The target, a STAS/SEC14 domain-containing protein from Rhodocyclales, presents a helical surface where exposed aromatic rings lie among charged and amide side chains. A binder must cover the rings without stranding their polar neighbours. All structures here are computed, and every verdict on binding is a prediction from a modelled interface, not a measurement.

Target sequence: MGFTLSLSACGHFVLCRVSEDVTLDLIRQAALDATAFGDAHGTQGFLFDARGTRNVESIFRNYQFAHEELPTLGVNRAASFAVLIDPDDRSQNFLETAVQNAGFDMRLFTDPDKAAHWLVLRQPRATRMGNGV

Starting binder: SNKLGLSPKTLKKLKSIGEAIKSGIEDGVDPQEIRDAILKWGAGAFDAIAKDPNAPKIDRKFSKIFADILRKRGKTPEGAIEAFFQVYDAVFN

In silico complex, binder last:
Amino acid sequence: MGFTLSLSACGHFVLCRVSEDVTLDLIRQAALDATAFGDAHGTQGFLFDARGTRNVESIFRNYQFAHEELPTLGVNRAASFAVLIDPDDRSQNFLETAVQNAGFDMRLFTDPDKAAHWLVLRQPRATRMGNGV
Amino acid sequence: SNKLGLSPKTLKKLKSIGEAIKSGIEDGVDPQEIRDAILKWGAGAFDAIAKDPNAPKIDRKFSKIFADILRKRGKTPEGAIEAFFQVYDAVFN
């Protein structure tokens, strides 16, 4: 298994630790499993920790995934995706652009605290209002 | 240089599609699949812009013309690639 899922210590987002180089098959399965995990725990925030790995797919195939496949996976349109990368990793830059152009909320980070903070700020209204609604 | 006055959002979309198509060609992706991508990503995305009431008028007009050109000339892989990059180059060069 090329990734593991858990709930963050603060409870506000899913942690997906990626342990293999990122292929489209890995992204697909991680998106499906993380979405199900997030639904089960009442969050639409996702932190994909991809430090130590690289996206090994071509620009063409990354664009194809973002525009043809990702919209079909049942990902909530209110979901936010933070992807942690190494400071010298440029392999995910085009995927970020392609995913954003496809209408999904994705952003790359090199600082784990900034990624976590951003995810908390992006939480859907339902998550923030769960105590009173 | 954007002589047409297209919005940054429309320019970014055109640029990313162009980079993806160039990558596919350079990687030796089957020309028929390249044609299909140009029609799905190019014509499809620009149809959506053409119909978006929140998009600027010049963006909508450009987008409809571009999508129509891609479909008319895109009956073959060669026609699709030529039409796409003639417009792409006119926008960015």

The binder's first two helices face the target's Phe60, Tyr63 and Phe94, with polar contacts extending to its Arg61, Gln64, Glu68 and Asn101. Each round makes replacements in the template, the best binder so far.

## Round 1: Glu33Asp and Ile34Val

Both second-helix residues touch the target's Phe60, and Glu33 also forms a salt bridge with its Arg61 and a hydrogen bond with its Gln64. With both shortened, the modelled interaction gets weaker. Neither keeps a steady contact, probably for lack of reach, although the binder's Asp27 gains a hydrogen bond to the target's Ser58.

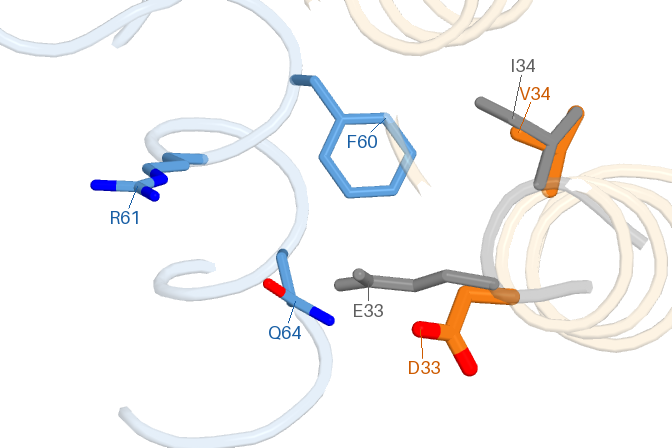
Glu33Asp and Ile34Val beside the target's Phe60, Arg61 and Gln64, with old side chains gray, new ones orange and target residues blue. Throughout, dashed lines are the polar contacts of just the one model drawn; the discussion ignores those that don't recur across predictions.

## Round 2: Asp27Thr and Trp41His

Asp27, in the first helix, grazes the target's Ser58. Trp41, in the second, lies against the target's Phe60, Tyr63, Gln64 and Glu68, hydrogen-bonding to the last. The pair is predicted to be severely damaging. No reliable binding arrangement emerges; losing the broad indole is the likelier cause, though it is not tested alone here.

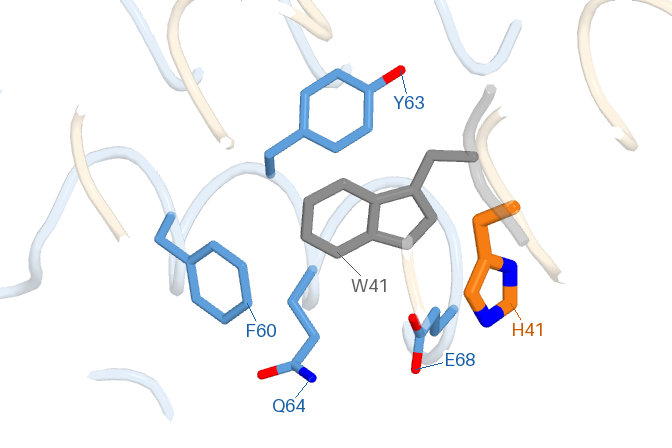
Trp41His, overlaid on the template's pose, with the target's Phe60, Tyr63, Gln64 and Glu68.

## Round 3: Ser16Ala

Ser16, in the first helix, touches the target's Phe94 and hydrogen-bonds to its Asn101. The alanine variant is superior by the score and becomes the template. The Phe94 contact survives, while the hydrogen bond goes, as does Trp41's packing against the target's Glu68. Alanine's helix preference and nonpolar methyl plausibly outweigh these losses.

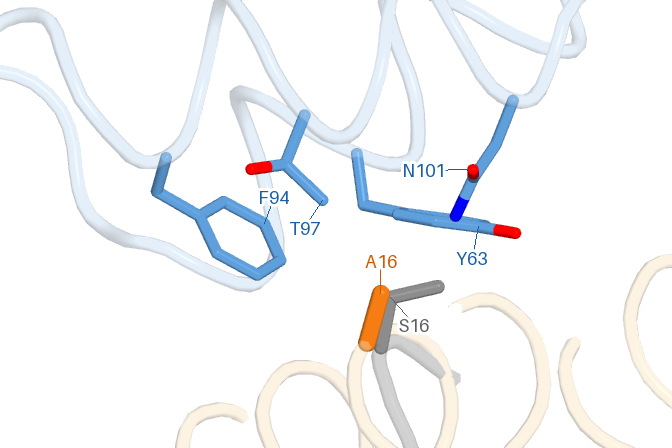
Ser16Ala near the target's Tyr63, Phe94, Thr97 and Asn101.

## Round 4: Lys12Ala

In this template, the first helix's Lys12 hydrogen-bonds to the target's Gln100. Its replacement is predicted to be harmless but brings no gain, so lysine stays. Alanine only brushes the target's Asn101, suggesting that the lost bond is worth little.

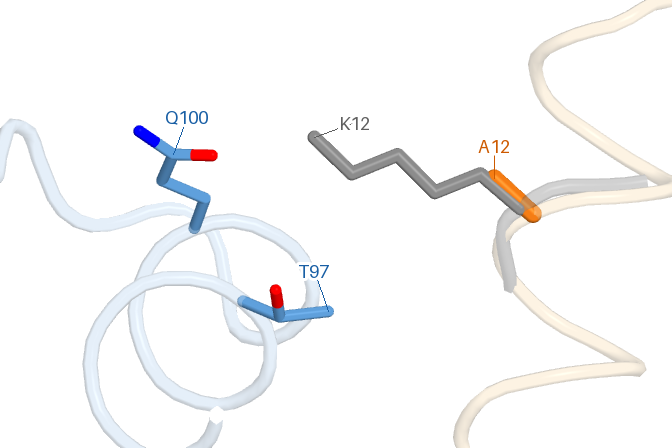
Lys12Ala near the target's Thr97 and Gln100.

## Round 5: Ala20Ser

Ala20, in the first helix, rests against the target's Tyr63. With serine, the binder is far less likely to bind, by the model. The contact persists, so contacts alone do not explain this; burying a hydroxyl without a partner may be the cost.

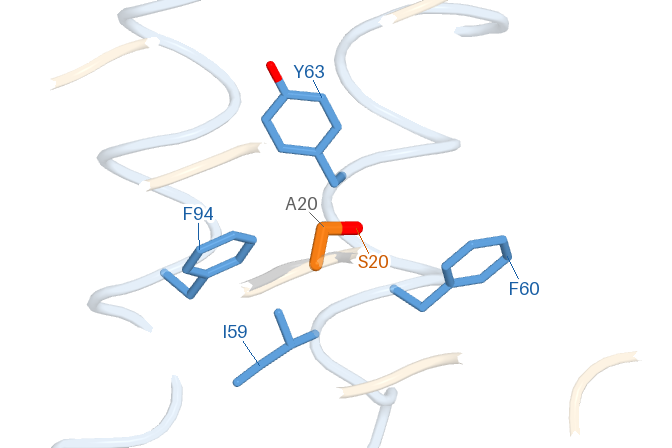
Ala20Ser among the target's Ile59, Phe60, Tyr63 and Phe94.

## Round 6: Ala16Tyr and Gly24Tyr

Ala16 contacts the target's Phe94, while Gly24, further along the helix, just reaches its Phe60. The double replacement is predicted to be very harmful. The model cannot place the binder with confidence, perhaps because one or both new rings lack room.

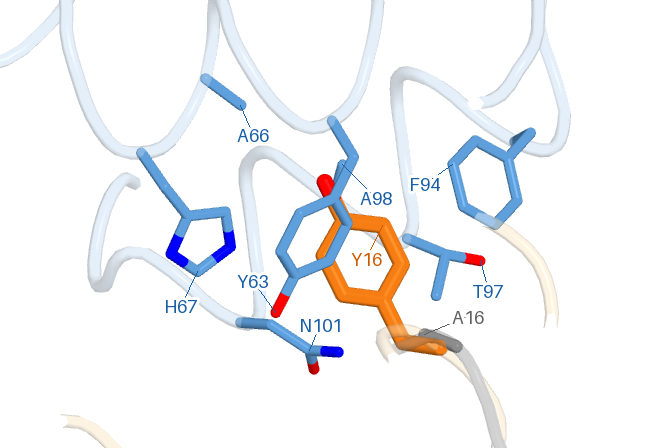
Ala16Tyr, overlaid on the template's pose, near the target's Tyr63, Phe94, Thr97 and Asn101.

## Round 7: Gly24Ala

Here only a methyl is added where Gly24 skims the target's Phe60. The result is inferior by the score. Ala24 now meets that ring and Trp41 regains its packing on the target's Glu68, but the binder's Ile34 loses Phe60. Even a methyl seems to disturb the fit around this ring.

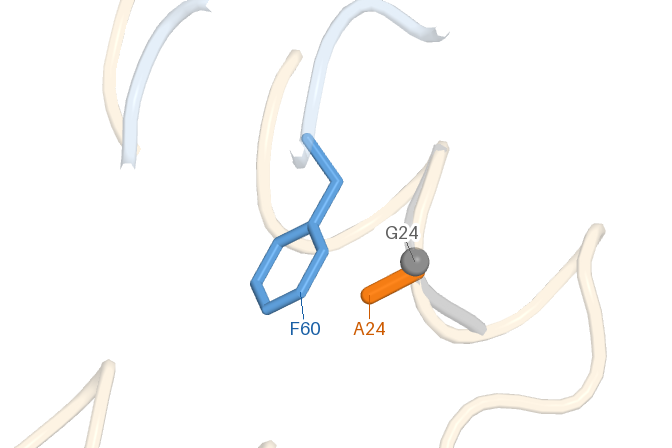
Gly24Ala beside the target's Phe60.

## Round 8: Ile17Lys

Ile17, in the first helix, lies on the target's Tyr63. With lysine, the modelled interaction gets much weaker. Lys17 touches and hydrogen-bonds to that tyrosine, but the binder's Lys12, Lys13 and Ser23 all lose their hydrogen bonds to the target. Accommodating a charge here may shift the whole helix.

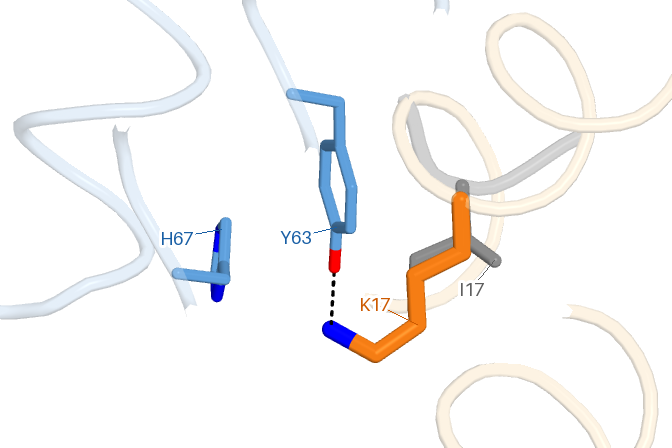
Ile17Lys with the target's Tyr63 and His67.

## Round 9: Ala16Met

A long, flexible side chain replaces the methyl touching the target's Phe94. It is predicted to be tolerated, without advantage, and alanine is kept. Met16 reaches the target's Tyr63, Phe94, Thr97, Ala98 and Asn101, but the binder's Lys12 and Lys13 lose their hydrogen bonds, possibly cancelling the extra packing.

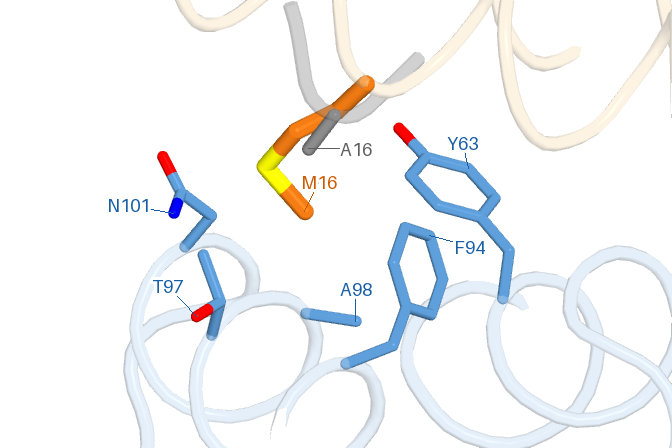
Ala16Met against the target's Tyr63, Phe94, Thr97, Ala98 and Asn101.

## Round 10: Ala20Leu and Ile34Val

Ala20 sits on the target's Tyr63, and Ile34 on its Phe60. This combination is far inferior by the score. Leu20 touches the target's Phe60, Tyr63 and Phe94, whereas Val34 hardly reaches Phe60. The binder's Ile17 loses Tyr63 and its hydrogen bonds rearrange, suggesting that the first helix is displaced.

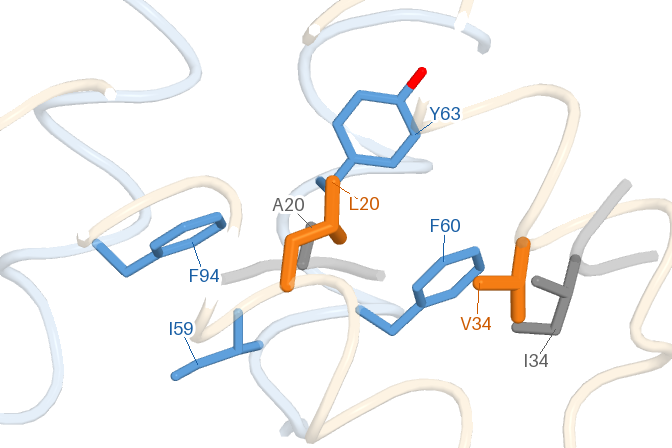
The Ala20Leu and Ile34Val variant near the target's Ile59, Phe60, Tyr63 and Phe94.

## Round 11: Ala20Leu

Leucine now replaces the alanine on the target's Tyr63 with Ile34 intact. The model again finds binding much less likely, so leucine alone suffices for a large loss. It touches the same three rings, and the binder's Ala37 and Trp41 gain contacts, but Ile17 leaves Tyr63 while Lys12 and Lys13 lose their hydrogen bonds. Taken with serine, this suggests that position 20 must be both small and nonpolar.

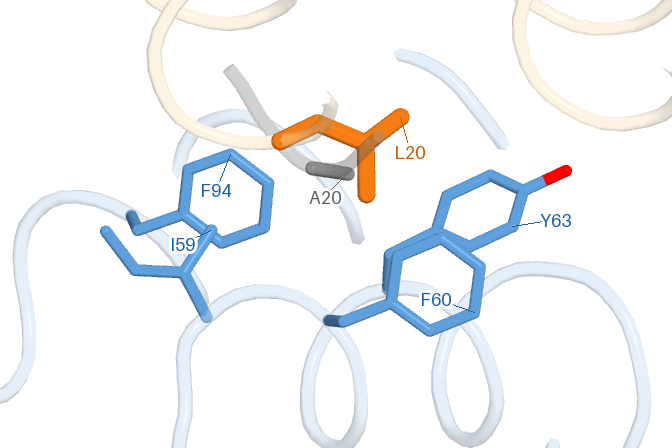
Ala20Leu among the target's Ile59, Phe60, Tyr63 and Phe94.

## Round 12: Trp41Leu

Trp41 spans the target's Phe60, Tyr63 and Gln64 and hydrogen-bonds to its Glu68. Leucine is predicted to be highly damaging. It touches Tyr63, Gln64 and Glu68, but misses Phe60 and cannot donate the bond; the salt bridge from the binder's Lys40 to Glu68 also goes. Hydrophobicity alone apparently cannot replace the indole's breadth and NH group.

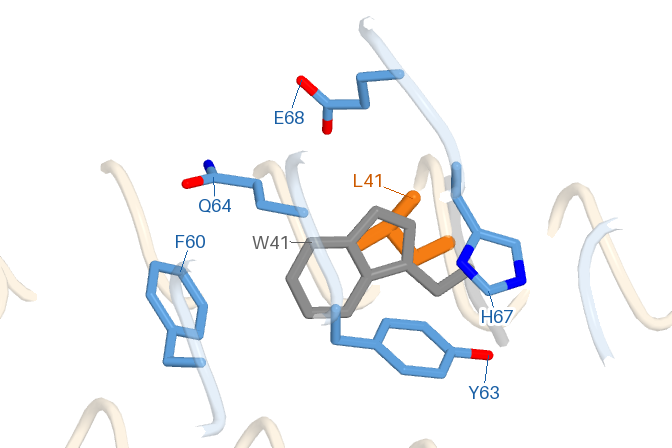
Trp41Leu with the target's Phe60, Tyr63, Gln64, His67 and Glu68.

## Round 13: Ala37Phe and Trp41Lys

Ala37, a turn before Trp41, touches the target's Phe60, one of the rings the tryptophan covers. Replacing both leaves the binder far less likely to bind, by the model. No dependable pose is found. Crowding at 37, loss of the indole, or both could be responsible.

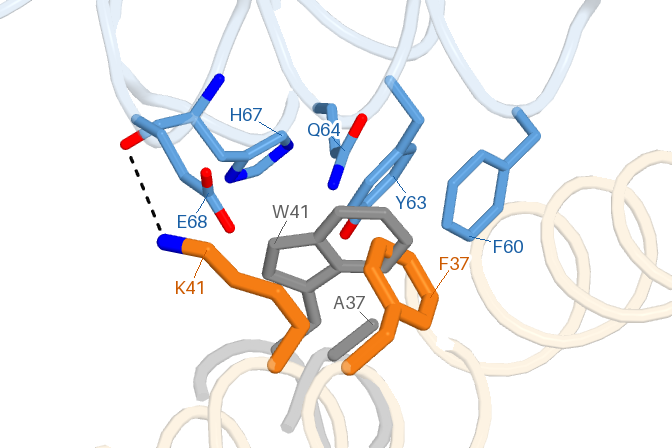
Ala37Phe and Trp41Lys with the target's Phe60, Tyr63, Gln64, His67 and Glu68.

## Round 14: Gly18Ala and Ser23Asn

In the first helix, Gly18 makes no lasting target contact, while Ser23 touches the target's Ile59 and Phe60 and hydrogen-bonds to the Phe60 backbone. The modelled interaction gets stronger, and both replacements enter the template. Asn23 bonds to the backbone of both residues and still touches Ile59. The binder's Glu19 gains contact with Ile59, and both it and Ala20 now meet the target's Phe94. The amide may anchor the helix while Ala18, still making no contact, stiffens it, but their contributions cannot be separated.

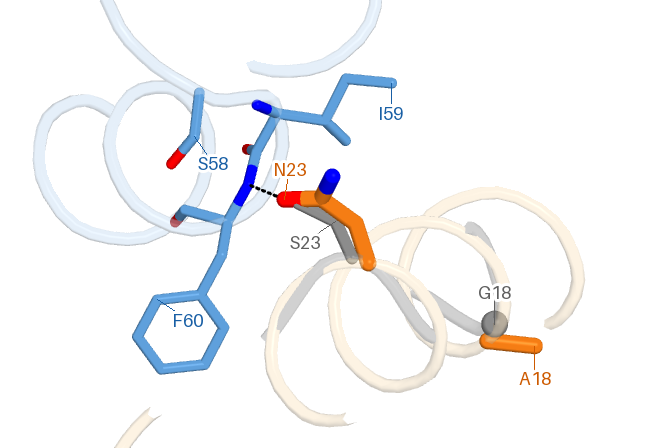
The Gly18Ala and Ser23Asn variant near the target's Ser58, Ile59 and Phe60.

## Round 15: Gln86Glu

Gln86, in the binder's fourth helix, has no steady contact with the target. The modelled interaction is essentially unchanged, and glutamine stays. Glutamate makes no contact either, so its charge is probably too distant to matter.

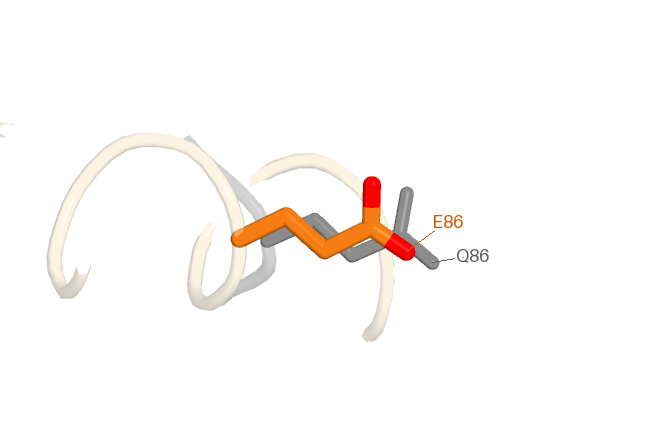
Gln86Glu, with no target residue close enough to be drawn.

## Round 16: Ala20Lys and Trp41Glu

Ala20 now touches the target's Tyr63 and Phe94, and Trp41 still covers its Phe60, Tyr63 and Gln64 while bonding to its Glu68. Together the replacements are predicted to be very harmful. The model settles on no convincing complex. Lysine would push bulk and charge among the rings, and glutamate could repel Glu68; either might suffice.

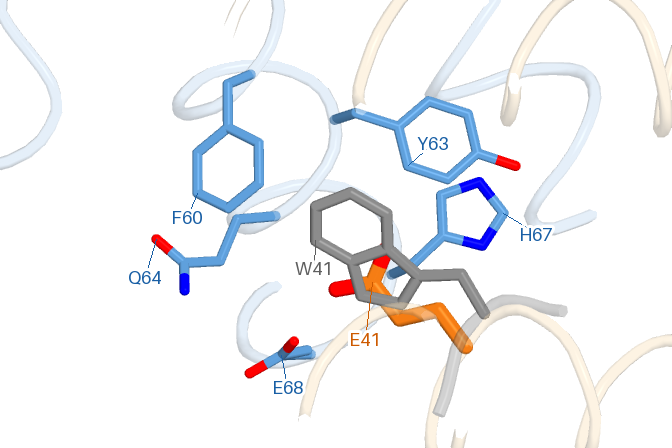
Trp41Glu, overlaid on the template's pose, with the target's Phe60, Tyr63, Gln64, His67 and Glu68.

## What this target wants

The best design comes from round 14 and carries Ser16Ala, Gly18Ala and Ser23Asn. It is superior to the start by the score, with a confidently predicted interface.

Final binder: SNKLGLSPKTLKKLKAIAEAIKNGIEDGVDPQEIRDAILKWGAGAFDAIAKDPNAPKIDRKFSKIFADILRKRGKTPEGAIEAFFQVYDAVFN

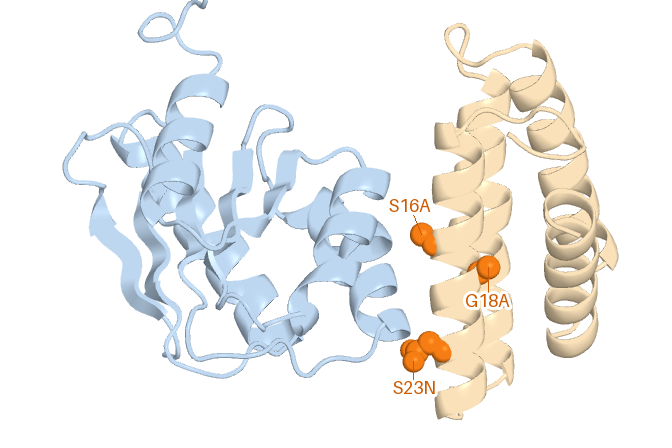
The final complex, with the target pale blue, the binder pale orange and side chains that differ from the start as orange spheres.

The predictions favor a close nonpolar fit around the target's Phe60, Tyr63 and Phe94. On the binder, that means tryptophan at 41, hydrophobic isoleucine at 17, alanine at 20 and glycine at 24, with Val29, Ile34 and Ala37 lining Phe60. Position 16 prefers alanine to serine and accepts methionine.

Around that core, the favored design has Asn23, introduced with Ala18, bonding to the target's backbone, and Glu33 and Lys40 pairing with the target's Arg61 and Glu68. The model disfavors replacing the indole, adding bulk or polarity at 20, putting lysine at 17, and shortening 33 and 34 together. Added contacts bring no predicted gain here when they displace existing ones.